Q: What surface of the target does this antibody Fv cover?

A: The target is an MmcQ/YjbR family DNA-binding protein from Actinomadura. The Fv covers one face of a helix, the acidic loop after it and the strand that follows. All structures and binding effects here are computed, and only experiments could confirm them.

Q: Here is the target: MTTDAQHHPTQTMTTPQGGQVEIDVLLVPVITELWRLGYATLRSCQNGGESTLAGTTGAPKADIQRLAAYNQGKAWVTIREEDGPRLLAAVDALNPDFEWRSHQARTPGWVSITIPTDRLDDAAVLLRQLR

And here is the starting Fv: VH: QVQLQESGPGLVAPSQSLSITCTVSGFDLTSARMNWVRQPPGKGLEWLGMINRKGSTSYNSALKSRLSISKDNSKSQVFLKMNSLHTDDTARYYCARLQRQSLAYWGQGTTVTVSS VL: DIVLTQSPASLSASVGETVTITCRASGNIAIELAWYQQKQGKSPQLLVYYANLLADGVPSRFSGSGSGTQYSLKINSLQPDDFGSYYCQHSGDNITFGGGTKLEIK

Predicted starting complex, target first:
Amino acid sequence: MTTDAQHHPTQTMTTPQGGQVEIDVLLVPVITELWRLGYATLRSCQNGGESTLAGTTGAPKADIQRLAAYNQGKAWVTIREEDGPRLLAAVDALNPDFEWRSHQARTPGWVSITIPTDRLDDAAVLLRQLR
Amino acid sequence: QVQLQESGPGLVAPSQSLSITCTVSGFDLTSARMNWVRQPPGKGLEWLGMINRKGSTSYNSALKSRLSISKDNSKSQVFLKMNSLHTDDTARYYCARLQRQSLAYWGQGTTVTVSS
Amino acid sequence: DIVLTQSPASLSASVGETVTITCRASGNIAIELAWYQQKQGKSPQLLVYYANLLADGVPSRFSGSGSGTQYSLKINSLQPDDFGSYYCQHSGDNITFGGGTKLEIK
Repeated sequence: MTTDAQHHPTQTMTTPQGGQVEIDVLLVPVITELWRLGYATLRSCQNGGESTLAGTTGAPKADIQRLAAYNQGKAWVTIREEDGPRLLAAVDALNPDFEWRSHQARTPGWVSITIPTDRLDDAAVLLRQLR
Repeated sequence: QVQLQESGPGLVAPSQSLSITCTVSGFDLTSARMNWVRQPPGKGLEWLGMINRKGSTSYNSALKSRLSISKDNSKSQVFLKMNSLHTDDTARYYCARLQRQSLAYWGQGTTVTVSS
Repeated sequence: DIVLTQSPASLSASVGETVTITCRASGNIAIELAWYQQKQGKSPQLLVYYANLLADGVPSRFSGSGSGTQYSLKINSLQPDDFGSYYCQHSGDNITFGGGTKLEIK
């Protein structure tokens, strides 16, 4: 077994375009369903707080503790901004009390959709019901 | 059919406390995010606070020291308490349910007048 | 906290006209913006959520648009029933309302 450099276990997935990417294992079911539904994704993380503390998000040093606390227990995936309302409405139609959020993404034209990390399996179940 | 109904004291004296109850039906309060909003006569909407499904609360920062929100899941009730009332706390008080990052369901509201 | 600045504060228009109300956020709110209509003496009613989606039963002459920090509500072909107050709202960690726009029909 190699060293402990990674902070989240990952799984290699093949994108719809045929490329290979590493996806955090807790997000694999969600990413699988998003790609099945035709959503383009740019980046994702199963726990933004852990990634911020590990220094993998690019957060300024002065902000690390504050941003890590804010993002703890929040998984996120970046989708196209124009796809946001359609995705959120479709999931809300199935469970309007499920906590999907959208936040500014670093890349213009994209939004970050956040899901509580402990609800990722439930999120995948909801997405699987969509066609 | 979702229903929210506020019930409050109507008239309250300055410096006293306000208690309002929101009784809900048609949904599971244990999974809901419930909010309090007020509107002084002729003025805009002012958010007071929220209680989430787990009972955690957040409040309007300007009013936080005077506010308390709680709920009783078994009675399907959400409670607002506001201490140290001033006459400018006269308003219509609403409870509302948050869905889709919006307040999709509102009660009729109850008017509270703070006057000697 | 996010501050929502709504404009104009009041607006007069005739039946059949098209009007636009704007809401500017003090920071990027990433499509988490709703619009409400409040008629005199009534509770607010949701018109638009996620910036551009109409709530159930809202006529298609209402439309929302915008992203980032700039959002708009457009009302085509004003009807007598459309007068009242309009509010934008963001739900972050806390909920914030715009200051409101009073729409008066001439």

How do they meet?

A: Numbering runs sequentially along each chain, and antibody residues are marked VH or VL. VL Ile31, Tyr50 and Leu53 gather around target Pro85 on the helix. VH Arg97 and Arg53 pair with target Asp97 and Glu99 in the loop, while VL Ala30 and Glu32 hold the strand at target Ser102.

Q: What comes of VH S58V with VH R100A?

A: Predicted affinity is far higher, and this variant becomes the parent sequence. VH Arg100, in CDR-H3, rests against target Asp92; alanine keeps that contact and adds a hydrogen bond from its backbone. VH Ser31 also gains a hydrogen bond to target Asp97, and VL Ser67 to target Glu81. The smaller side chain may let the loop settle better. VH position 58, in CDR-H2, has no lasting contact either way, but neither replacement can be credited alone.

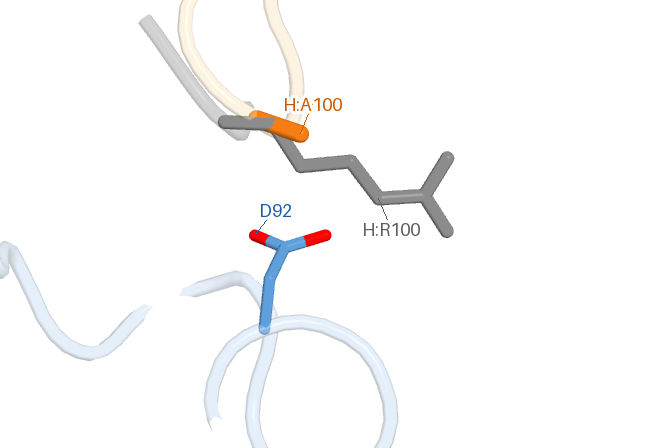
VH R100A beside target Asp92, with the old side chain gray, the new one orange and the target blue. Here and below, any dashes link polar atoms that lie close in one sampled model; the description keeps to bonds found in a majority of the models.

Q: And VL Y50V, in CDR-L2?

A: It is expected to be a weaker binder, so tyrosine stays. The ring lies against target Pro85 and Leu88, whereas valine touches Pro85 and Trp100. Despite some gains elsewhere, the new hydrogen bonds to target Asp92 and Glu81 disappear. A short, branched side chain probably covers the helix less well.

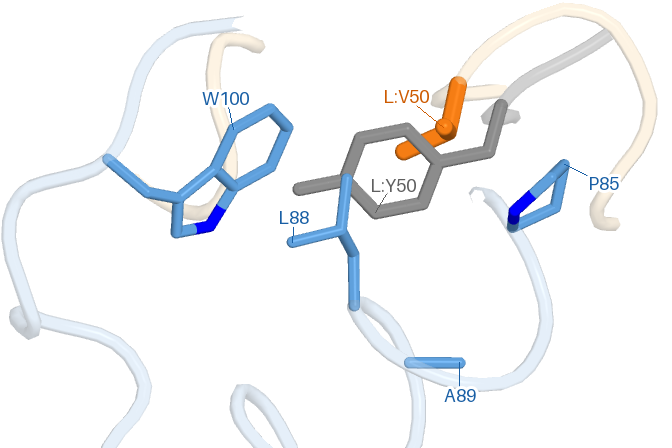
VL Y50V with target Pro85, Leu88, Ala89 and Trp100.

Q: What about VH R33D with VL E32Q?

A: By the model, this variant is far less likely to bind, and it is dropped. In CDR-L1, VL Gln32 keeps the hydrogen bond to the backbone of target Ser102 but loses glutamate's salt bridge to Arg101. In CDR-H1, VH Arg33 only grazes the acidic loop, while aspartate picks up target Arg101. That substitute bridge apparently cannot make up for the changes, though either replacement could be responsible.

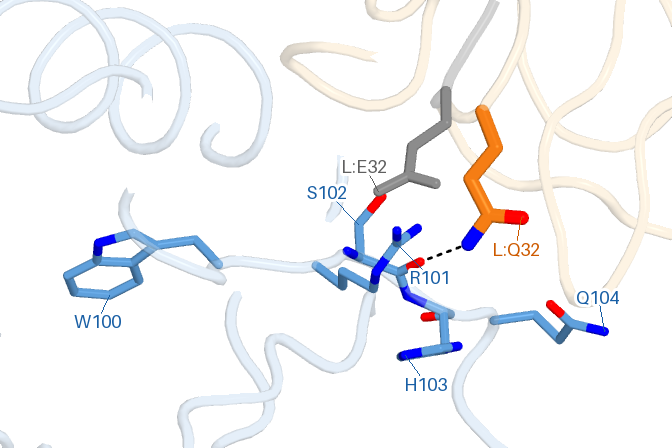
VL E32Q beside the target stretch from Trp100 to Gln104.

Q: How does VL A30N with VL G92Q fare?

A: Predicted affinity is far lower, so neither is kept. In the parent sequence, VL Ala30 in CDR-L1 sits against target Ser102 and His103, its backbone hydrogen-bonded to Ser102, and VL Gly92 in CDR-L3 just brushes target Arg101. Both side chains grow, so crowding is plausible, but the variant cannot be placed reliably enough to read its contacts.

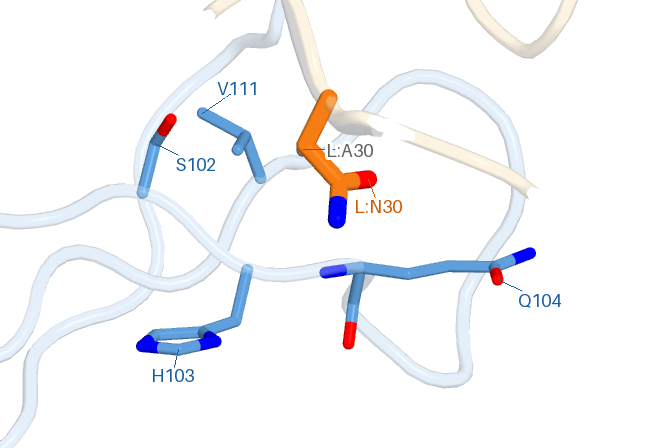
VL A30N near target Ser102, His103, Gln104 and Val111.

Q: Suppose VL G92Q comes with VL N28L instead?

A: Predicted affinity is about unchanged, and the parent sequence stands. VL Leu28, in CDR-L1, touches target Gln104 as asparagine does. VL Gln92 makes hydrogen bonds to target Arg101, Ser102 and His103, but others are lost, including the one from VL Ala30, so the effects may cancel. Since glutamine is tolerated here, VL A30N is the likelier cause of the previous drop.

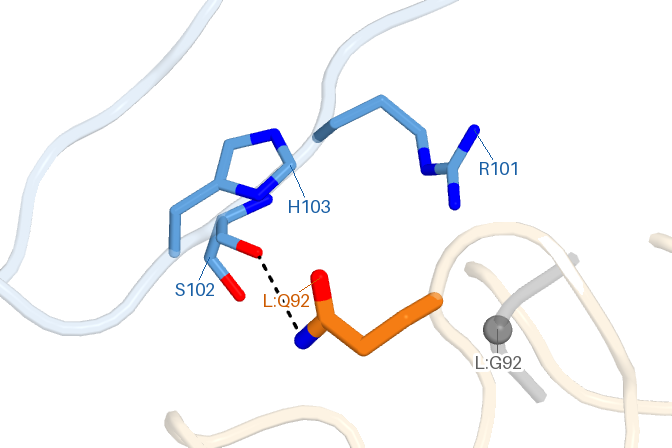
VL G92Q with target Arg101, Ser102 and His103.

Q: What do VH S31R and VL N28S do together?

A: The variant is about as likely to bind, by the model, and is not adopted. In CDR-H1, VH Arg31 trades serine's hydrogen bond to target Asp97 for a salt bridge. VL Ser28 adds a hydrogen bond to target Gln104, while VL Ala30 and Ser67 lose theirs. This looks like an even exchange of polar contacts.

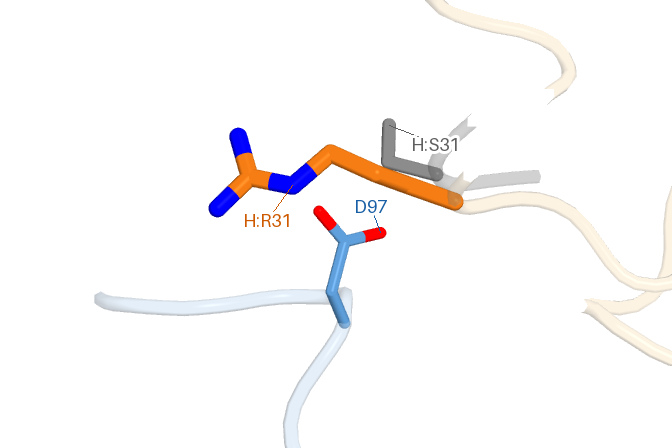
VH R31 in place of serine (S31R), next to target Asp97.

Q: And VL I31Y with VL Y50M?

A: This is expected to be a far weaker binder, and it is set aside. VL Ile31, in CDR-L1, fits against target Gly84 and Pro85; tyrosine there touches Glu81 and Pro85 instead. VL Met50 keeps target Leu88 but gives up Pro85. Both replacements alter the fit on the helix, so their shares are unclear.

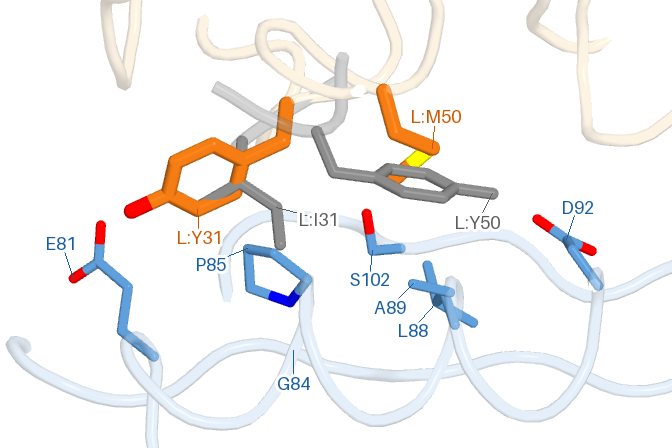
VL I31Y and Y50M with target Glu81, Gly84, Pro85, Leu88 and Asp92.

Q: What does VL I31H do alone?

A: Predicted affinity is far lower, so isoleucine remains. Like tyrosine, histidine leaves target Gly84 for Glu81, and the hydrogen bonds from VH Ser31 and Ala100 vanish. Glycine has no side chain, so a neighbor can approach the helix closely. Isoleucine seems to suit that spot better than either ring.

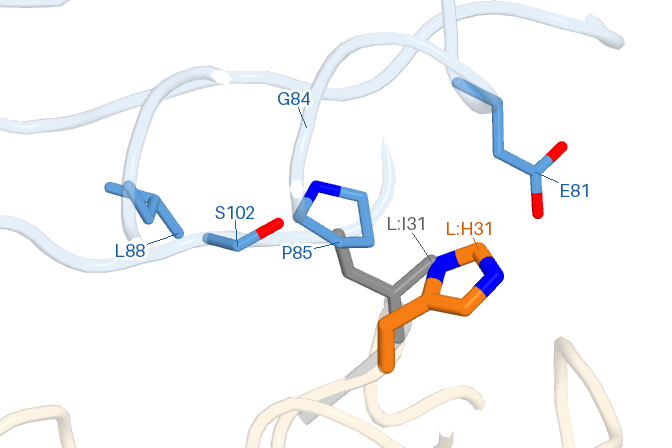
VL I31H near target Glu81, Gly84, Pro85, Leu88 and Ser102.

Q: How about VL L53M, in CDR-L2?

A: It is expected to be a stronger binder and becomes the parent sequence. Leucine touches target Pro85, while the longer, flexible methionine also reaches Ala89, a helical turn away. VL Tyr49 now meets target Ala89 too, and VL Tyr50 hydrogen-bonds to target Asp92, although VH Ala100 no longer does. Broader nonpolar coverage of the helix probably explains the gain.

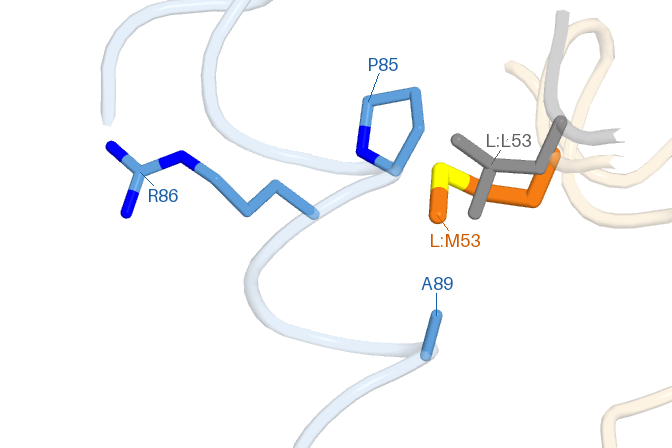
VL L53M with target Pro85, Arg86 and Ala89.

Q: What follows from VH R53K with VL M53E?

A: The model makes this variant less likely to bind, and neither replacement carries forward. In CDR-H2, VH Lys53 keeps arginine's hydrogen bond to the backbone of target Asp97 but loses the salt bridge to Glu99. VL Glu53 still touches target Pro85 and Ala89, now placing a charge against nonpolar side chains. Either could be costly.

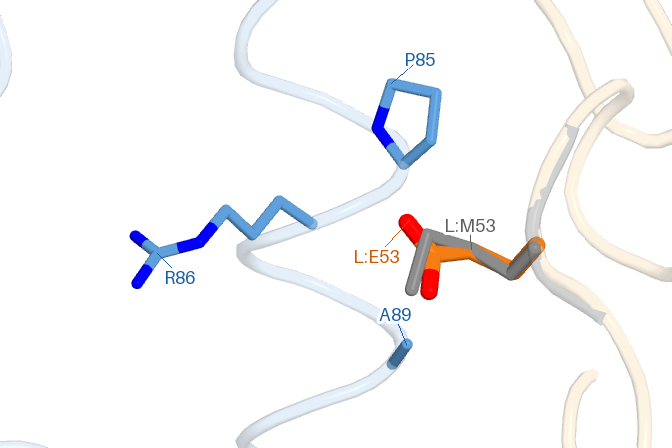
VL M53E beside target Pro85, Arg86 and Ala89.

Q: And VH D28S, in CDR-H1?

A: Predicted affinity stays about level, so aspartate is retained. Neither side chain has a lasting contact with the target. VL Tyr50 loses its hold on target Asp92, which suggests that this particular contact is dispensable.

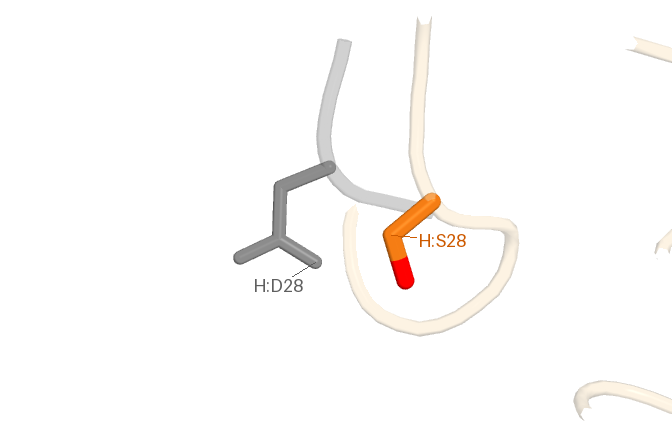
VH D28S, with no target residue near enough to draw.

Q: What about VL N94G, in CDR-L3?

A: It is expected to bind about as well, leaving the parent sequence in place. Neither asparagine nor glycine engages the target steadily, which fits the lack of effect.

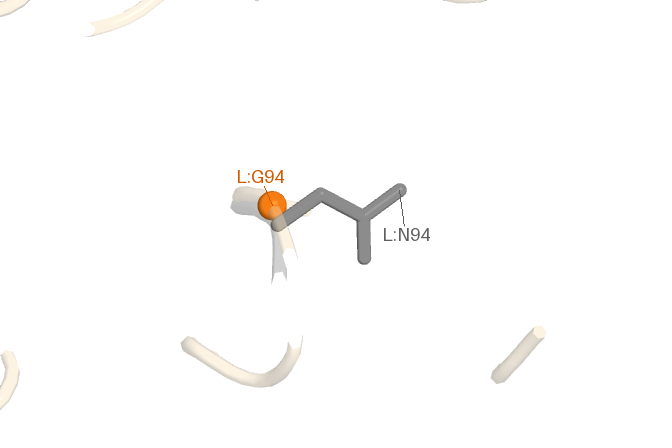
VL N94G, with no target residue within drawing range.

Q: How does VL Y50A turn out?

A: It is far less likely to bind, by the model, and is discarded. In the current parent sequence, VL Tyr50 spans target Pro85, Leu88, Ala89 and Asp92. With alanine, no dependable binding arrangement emerges. Taken with the valine variant, this suggests that the helix needs the ring's broad surface.

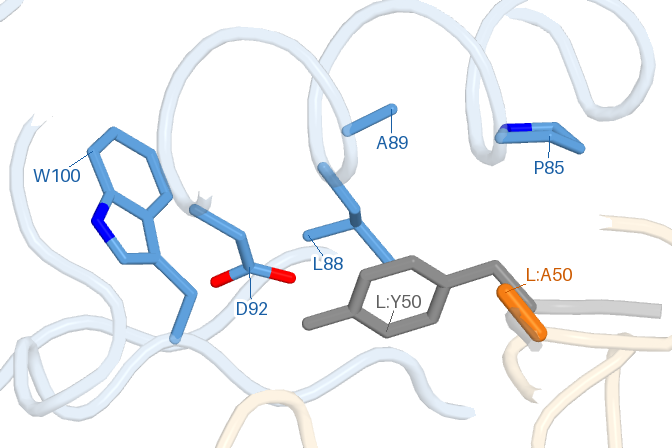
VL Y50A with target Pro85, Leu88, Ala89, Asp92 and Trp100.

Q: And VL N52K, also in CDR-L2?

A: There is no clear change in predicted affinity, so asparagine stays. Both residues touch target Pro85, and lysine adds a hydrogen bond to the backbone of Glu82. That bond may merely repay the cost of displacing water and restraining a flexible side chain.

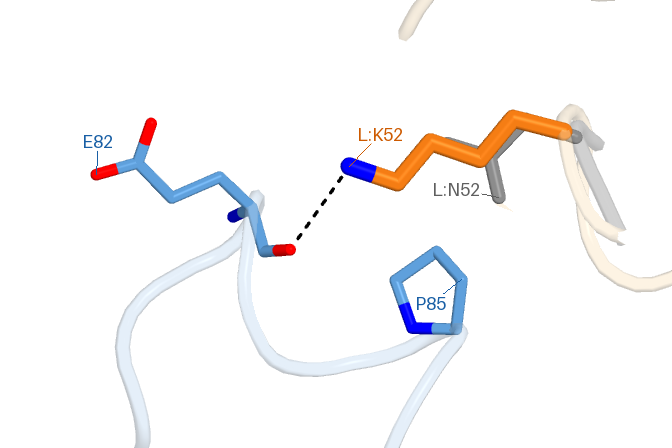
VL N52K beside target Glu82 and Pro85.

Q: Which design is best overall?

A: The one carrying VH S58V, VH R100A and VL L53M, with far higher predicted affinity than the start: VH: QVQLQESGPGLVAPSQSLSITCTVSGFDLTSARMNWVRQPPGKGLEWLGMINRKGSTVYNSALKSRLSISKDNSKSQVFLKMNSLHTDDTARYYCARLQAQSLAYWGQGTTVTVSS VL: DIVLTQSPASLSASVGETVTITCRASGNIAIELAWYQQKQGKSPQLLVYYANMLADGVPSRFSGSGSGTQYSLKINSLQPDDFGSYYCQHSGDNITFGGGTKLEIK

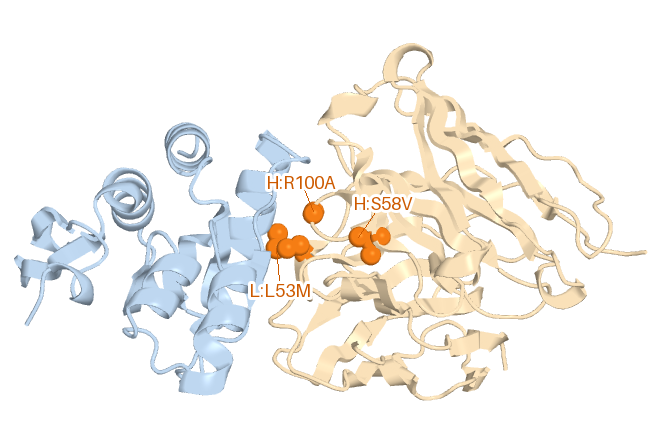
The final complex, with the target pale blue, the binder pale orange and side chains that differ from the start as orange spheres.

Q: So what does this target want from a binder?

A: On the helix, the predictions favor close, largely nonpolar coverage: aliphatic VL Ile31 at target Gly84 and Pro85, aromatic VL Tyr50 across the face, and VL Met53 reaching target Ala89. They also favor a small VH Ala100 by target Asp92, though that evidence comes paired with VH Val58.

On the strand, the favored design keeps a small VL Ala30 against target Ser102 and an acidic VL Glu32 opposite target Arg101. At the loop, it keeps positively charged VH Arg97 and Arg53 facing target Asp97 and Glu99.

The predictions argue against rings at VL position 31 and small side chains at VL position 50. Less certainly, because the replacements come in pairs, they disfavor enlarging VL Ala30, neutralizing VL Glu32, shortening VH Arg53 to lysine, or putting an acid at VH position 33 or VL position 53. Extra polar contacts bring little predicted benefit when they displace existing ones.